A helical minibinder against anthranilate synthase

The starting design was a 65-residue minibinder that laid two helices against anthranilate synthase, an enzyme of tryptophan biosynthesis. All structures and binding effects described here were computed, not measured in a laboratory.

Target sequence: MILLIDNYDSFSYNLFQLIGEINPDIMVYRNDKISIDEIRELNPEAIILSPGPGRCENAGICIDIVKEFYTEIPILGVCLGHQAICTAFGAKVSYAKRLMHGKSSRISLDADSIFEGLPNEITVGRYHSLSLLEDTLPEELKIISKSNDDGEVMAVKHNEFDVYGLQFHPESILTPDGLRIMENFLNKV

Starting design: GREERRRELAETLEEIDEIYVAMFKILDKILDKLGLSYEEMGPYFERLYDDYDGIHDIVIEIFER

This is the structural model for those sequences.
Amino acid sequence: MILLIDNYDSFSYNLFQLIGEINPDIMVYRNDKISIDEIRELNPEAIILSPGPGRCENAGICIDIVKEFYTEIPILGVCLGHQAICTAFGAKVSYAKRLMHGKSSRISLDADSIFEGLPNEITVGRYHSLSLLEDTLPEELKIISKSNDDGEVMAVKHNEFDVYGLQFHPESILTPDGLRIMENFLNKV
Amino acid sequence: GREERRRELAETLEEIDEIYVAMFKILDKILDKLGLSYEEMGPYFERLYDDYDGIHDIVIEIFER
Repeated sequence: MILLIDNYDSFSYNLFQLIGEINPDIMVYRNDKISIDEIRELNPEAIILSPGPGRCENAGICIDIVKEFYTEIPILGVCLGHQAICTAFGAKVSYAKRLMHGKSSRISLDADSIFEGLPNEITVGRYHSLSLLEDTLPEELKIISKSNDDGEVMAVKHNEFDVYGLQFHPESILTPDGLRIMENFLNKV
Repeated sequence: GREERRRELAETLEEIDEIYVAMFKILDKILDKLGLSYEEMGPYFERLYDDYDGIHDIVIEIFER
């Protein structure tokens, strides 16, 4: 079973549909409608943290989920969820170099299993005003993608555990390769 | 400077985001009481997002005058 934490965002429904193309056994909770103890009882195969408006510090249980489960359960964070992962390990999230509301970027991909079968550079959709402040990235996290347009960090991973953050939106029509990325993450579970 | 203007715009959009979340939560309660599935709720939140996105466009346009 895949646990999707919905951060009160319409993109969560697109993300739900994308996940469902791979694994239809999905449970969805809003970020303030489930506790750590309830998640532990559910014992999901993976946790996916959705996009959402505002700052990740105000996104309910998201940061606590990362801190509690990152060694036990694979975690993927998208946009706001990615920012929650970064914040959970002590990085700072601040104003992006550019405001992105439904714009595409070319991003460079480092070698990693989550990008298996993809070229070195892909097009992705971006919908964010905040981003990781790169010089605050702790040693636990590794940058695995940057935008060729503005140099923003587009993806991170934990060096030891299956924890991934994507600043771009794999569920967007502006991200043609999004299904492959989601397949690569979920097939590791 | 340009940095100050970008911060002012970003802060204004953050305030709008807070209002959007409040409206989202109100609509979520209504749709939940009507017994809609998660999939059935999606189209209504997509319409709410379109209105919110339109407000963003207006604010950005005004800022760029």

Helix 1 ran from the target's Y95 and L99, past P53, to Y8. Along it, binder E14, K25 and D28 formed salt bridges with target R55, D32 and R30, respectively. Helix 2 set Y38, M41 and F45 around target Y13 and reached target H101 with H56.

With E14→D and D28→V, the binder was expected to bind less tightly than the starting design, the initial running best. The first mutation shortened the acid paired with target R55, and the second removed the charge paired with R30. Weaker salt bridges were a possible cause, but the mutant could not be placed reliably.

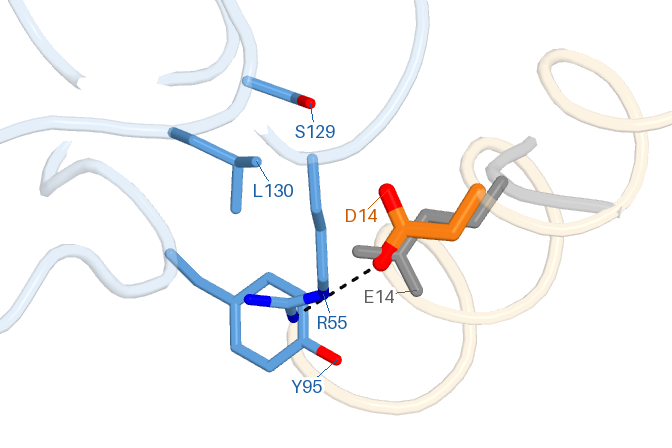
E14→D near target R55 and Y95, with the old side chain gray, the new one orange and target residues blue. Each close-up shows one of several predicted models, with close polar atoms joined by dashes; the description keeps to bonds found in a majority of the models.

Our calculations indicated that F24→Y with F45→D disfavored complex formation. F24 had rested against target Y8, D9 and R30, and F45 against S10 and Y13. Both replacements added polarity at packing sites, though no dependable structure showed the consequences.

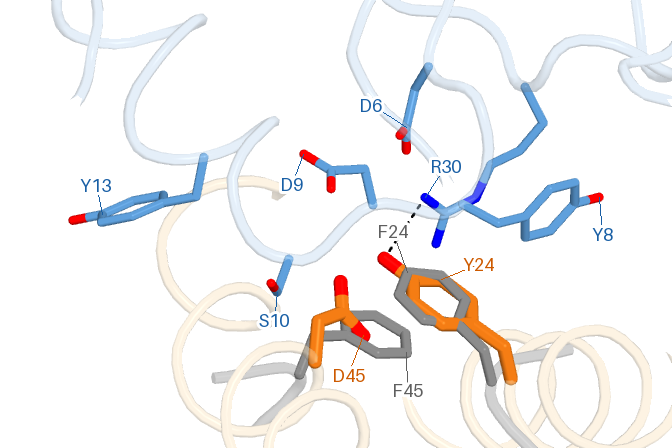
F24→Y and F45→D among target Y8, D9, S10, Y13 and R30.

Once E11→D, D17→P and Y38→E were in the sequence, predicted affinity was far lower, and the binding mode was uncertain. E11 had hydrogen-bonded to target Y95, D17 had touched P53, and Y38 had bonded to D6 while lying against Y13, F16 and V28. Proline could have disrupted helix 1, and glutamate seemed ill suited to Y38's largely nonpolar site.

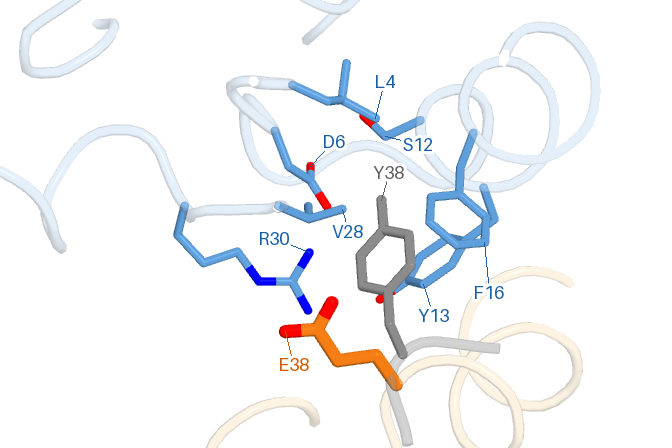
Y38→E near target D6, Y13, F16 and V28, with the mutant laid onto the earlier design's pose.

Next to the running best, the F45→D mutant was predicted to bind worse. It had no well-defined placement, but the mutation now stood alone, suggesting that a carboxylate was costly beside target S10 and Y13.

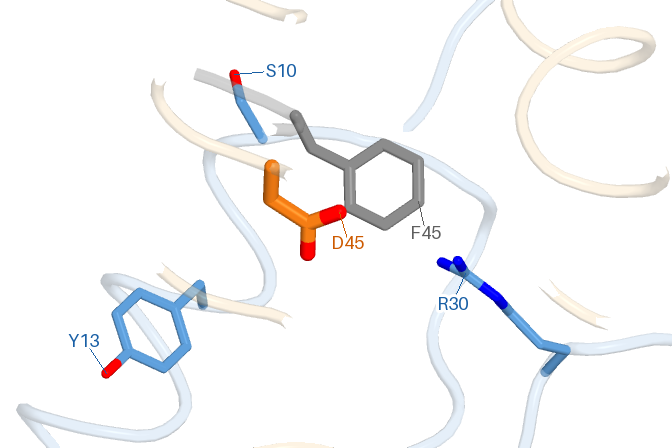
F45→D beside target S10, Y13 and R30.

Relative to the running best, F24→Y with M41→D was computed to bind worse. A hydroxyl was added to the ring facing target Y8, and a short acid replaced the methionine on target Y13. The complex was too uncertain to interpret, and neither mutation could be singled out.

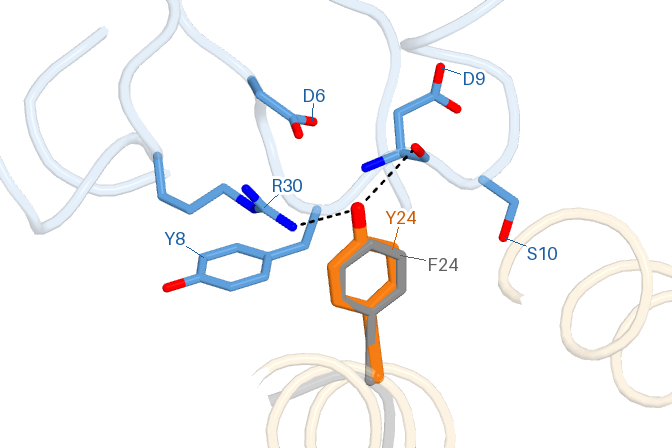
F24→Y near target Y8, D9 and R30.

With L9→V and E14→I, both on helix 1, the binder was expected to bind about as tightly. V9 still met target L99, while I14 traded a salt bridge for packing against target R55 and L130. Binder E11 took over the pairing with R55, although Y20 and F24 lost contacts. Gains and losses apparently balanced, and neither mutation was kept.

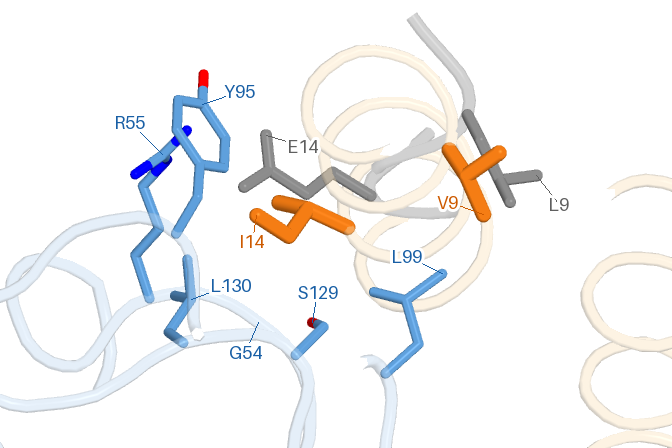
E14→I and L9→V with target R55, L99 and L130.

Our calculations indicated that F24→L disfavored complex formation. Leucine remained hydrophobic but lacked the broad ring that had covered target Y8, D9 and R30. Shape therefore seemed to matter, though no trustworthy structure confirmed it.

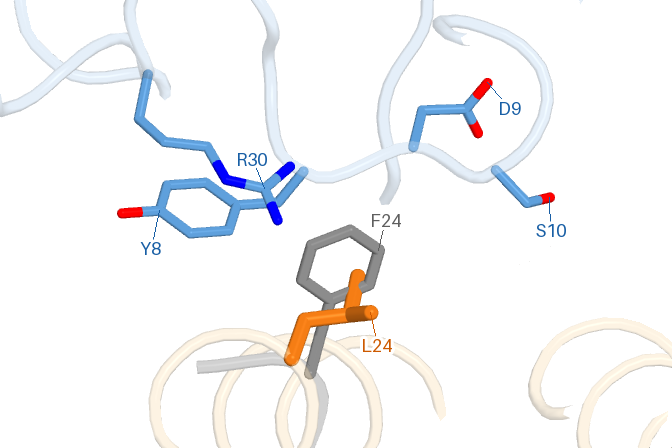
F24→L beside target Y8, D9 and R30.

Once G42→W was in the sequence, predicted affinity was higher. This helix 2 glycine had only grazed target Y13, whereas tryptophan lay against S10, S12 and Y13, probably filling unused space. Binder Y49 also gained a hydrogen bond to the backbone of target Y8, while Y20 and V21 left target P53. This mutant became the running best.

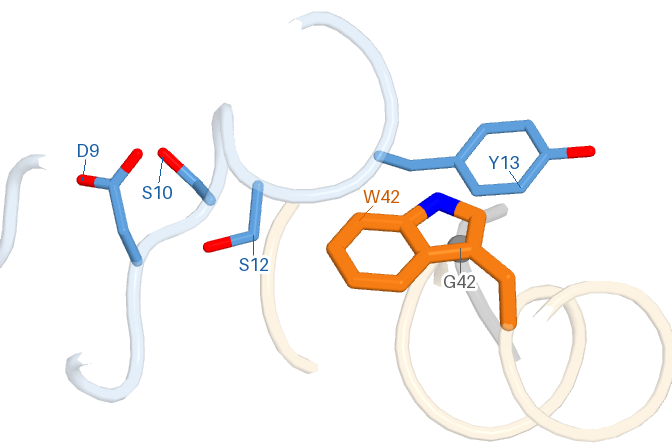
G42→W with target S10, S12 and Y13.

Next to the running best, the mutant with R6→V and Y52→K was predicted to bind far worse. R6, on helix 1, had hydrogen-bonded to the backbone of target K97, which a valine side chain cannot do. Y52, on helix 2, had only brushed target P53. With no reliable placement of the mutant, these contacts left the size of the loss unexplained.

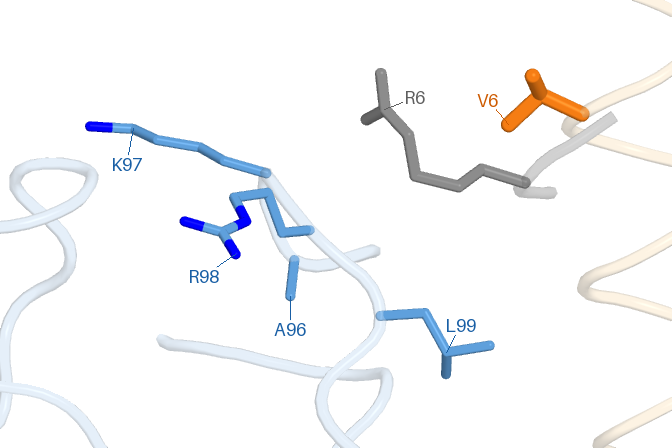
R6→V near target K97 and L99.

Relative to the running best, V21→I, W42→K and F45→A together were computed to bind better. On helix 1, residue 21 shifted from target Y8 to P53, Y20 regained P53, and D17 bonded to the backbone of target G54. K42 stayed on target Y13 and hydrogen-bonded to Q17, as suits a long chain with a polar tip. A45 sat against target S10 and Y13, whereas F45 had been touching R30. The smaller side chains may have let the helices reseat, and all three mutations were carried forward.

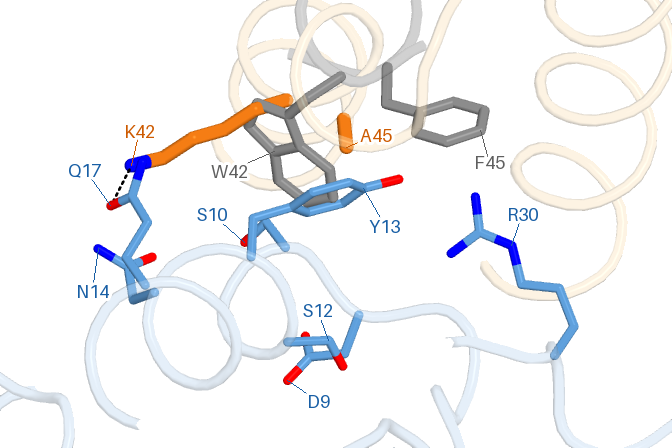
W42→K and F45→A among target S10, Y13, Q17 and R30.

With M41→E and H56→R, the binder was expected to bind more tightly. E41 preserved the packing on target Y13 and added a hydrogen bond to it and a salt bridge to R30, perhaps reaching where the earlier aspartate could not. R56 had less contact with target H101 than histidine had, but binder D57 gained a hydrogen bond there. Both mutations were kept.

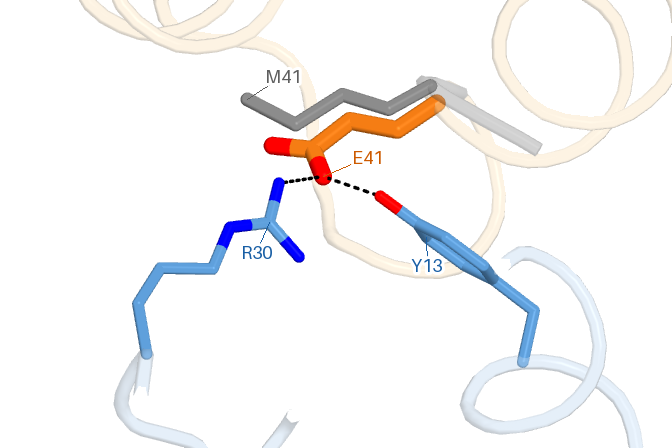
M41→E with target Y13 and R30.

Our calculations indicated that F24→M with D53→M disfavored complex formation. M24 held target Y8 but lost D9, and on helix 2, M53 replaced a hydrogen bond to target H101 with packing. Either change could have contributed.

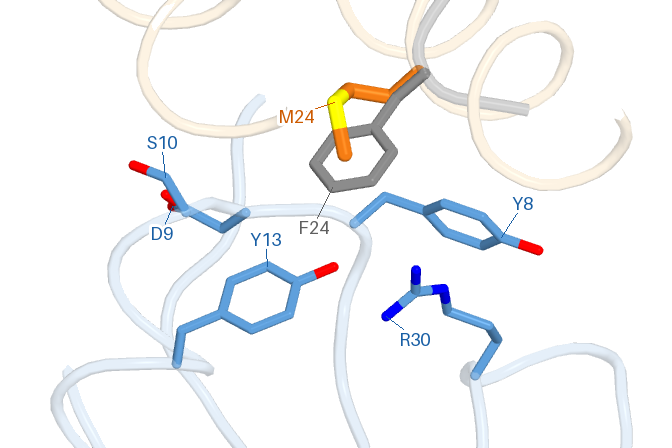
F24→M near target Y8 and D9.

Once R6→Q and E46→D were in the sequence, predicted affinity was essentially unchanged. R6 had no persistent contact in this running best, and Q6 only skimmed target A96 and K97. On helix 2, D46 turned a glancing contact with target S10 into a hydrogen bond, possibly offset by the loss of K42's bond to target Q17. Neither mutation was retained.

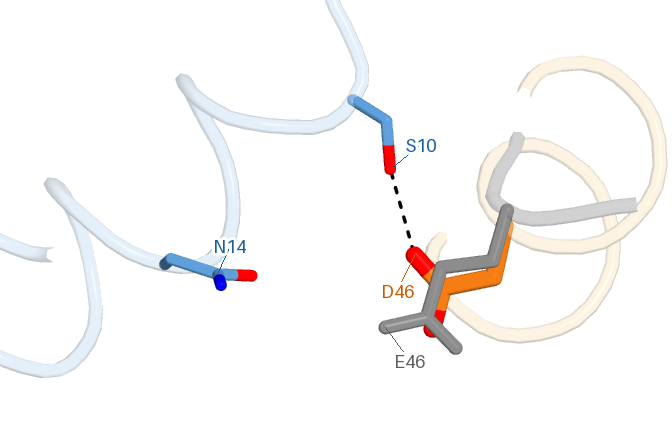
E46→D beside target S10 and N14.

Next to the running best, the D28→A mutant was predicted to bind about equally well. Alanine gave up contact with target Y8 and the salt bridge to R30, though it still touched that arginine. The binder's own D32 paired with R30 instead, which may have compensated. The running best stood.

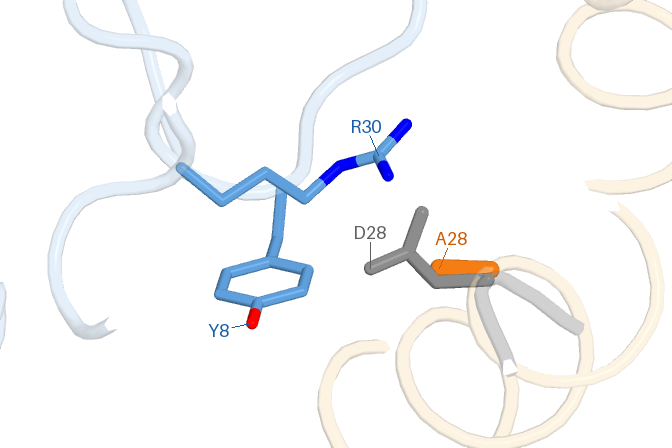
D28→A with target Y8 and R30.

Relative to the running best, D28→A with E46→D was computed to bind about the same, and was set aside. D28's salt bridge and K42's bond to target Q17 disappeared, while D46 and Y38 bonded to target S10 and S12. Binder D32 gained no bridge here, suggesting that D28's was dispensable anyway.

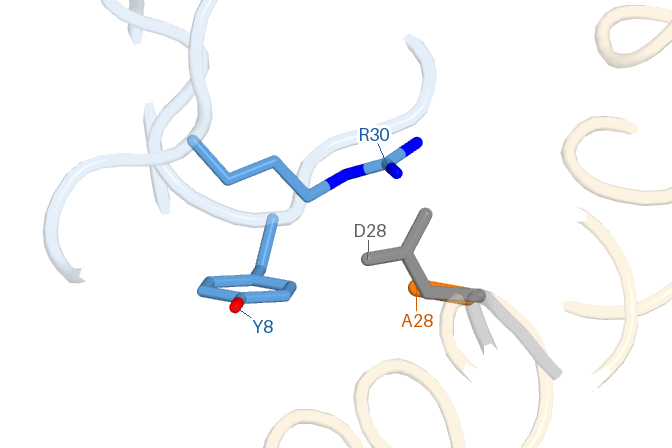
D28→A beside target Y8 and R30.

With D57→K, the binder was expected to bind about as tightly. The lysine, on helix 2, hardly reached target H101, and the hydrogen bonds to it from both D57 and binder D53 were lost. They apparently contributed little on balance, and the mutation was not kept.

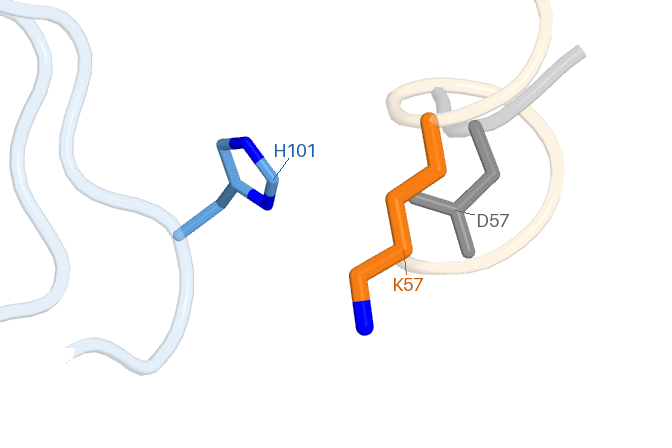
D57→K near target H101.

Our calculations indicated that E14→L, D51→I and D53→M together favored complex formation. L14 exchanged polar bonds to target R55 and Y95 for packing against G54, R55 and L130, while binder R7 and E11 engaged Y95. M53 lay against target H101 instead of bonding to it, and position 51 on helix 2 had no lasting target contact before or after. Nonpolar packing may have repaid more than the polar bonds had, though no mutation was isolated. This mutant became the running best.

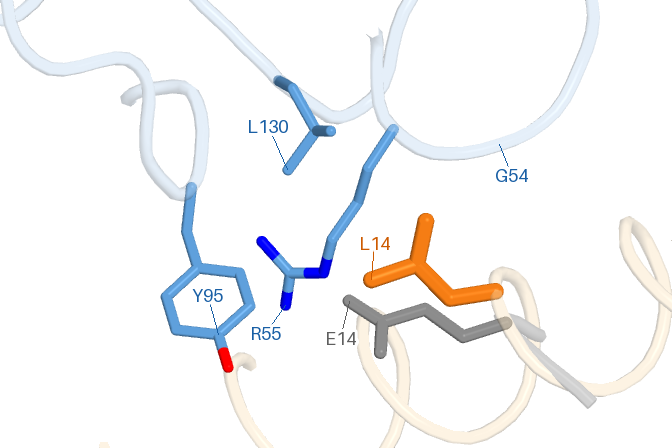
E14→L among target G54, R55, Y95 and L130.

Once F24→M, D28→A and E46→D were in the sequence, predicted affinity was about unchanged. This time M24 kept both target Y8 and D9. Binder D32 replaced D28 in pairing with target R30, D46 and Y20 bonded to target S10, and K42 lost its bond to target Q17. These exchanges seemed to cancel, and none of the mutations was adopted.

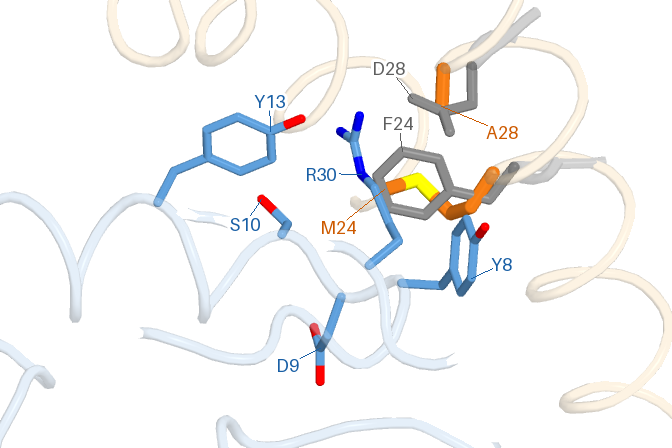
F24→M and D28→A near target Y8, D9 and R30.

The overall best design carried E14→L, V21→I, M41→E, G42→K, F45→A, D51→I, D53→M and H56→R. Its interface was modelled with confidence, and it was predicted to bind far better than the start.

Final design: GREERRRELAETLLEIDEIYIAMFKILDKILDKLGLSYEEEKPYAERLYDIYMGIRDIVIEIFER

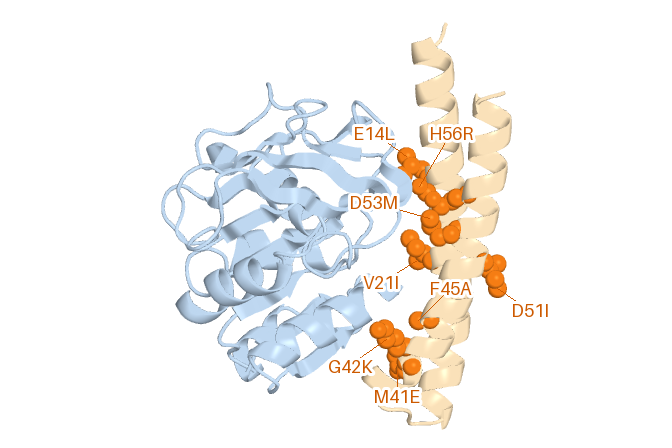
The final complex, with the target pale blue, the binder pale orange and side chains that differ from the start as orange spheres.

Around target Y13, the predictions favored a binder with tyrosine at 38, a glutamate at 41 that also reached target R30, and a substantial side chain such as tryptophan or lysine at 42. Alanine fitted at 45 alongside K42. On helix 1 they favored phenylalanine at 24 against target Y8 and D9, with methionine tolerated in one setting, isoleucine at 21 against P53, and leucine at 14 against R55 and L130, with binder E11 supplying the salt bridge. Most of these preferences came from combined mutations.

The acids at binder positions 28 and 57 appeared replaceable in the improved designs. The predictions argued directly against aspartate at 45 and leucine at 24, and the largest computed losses came from combinations that put proline into helix 1 while replacing E11 and Y38, or that replaced R6 and Y52 together.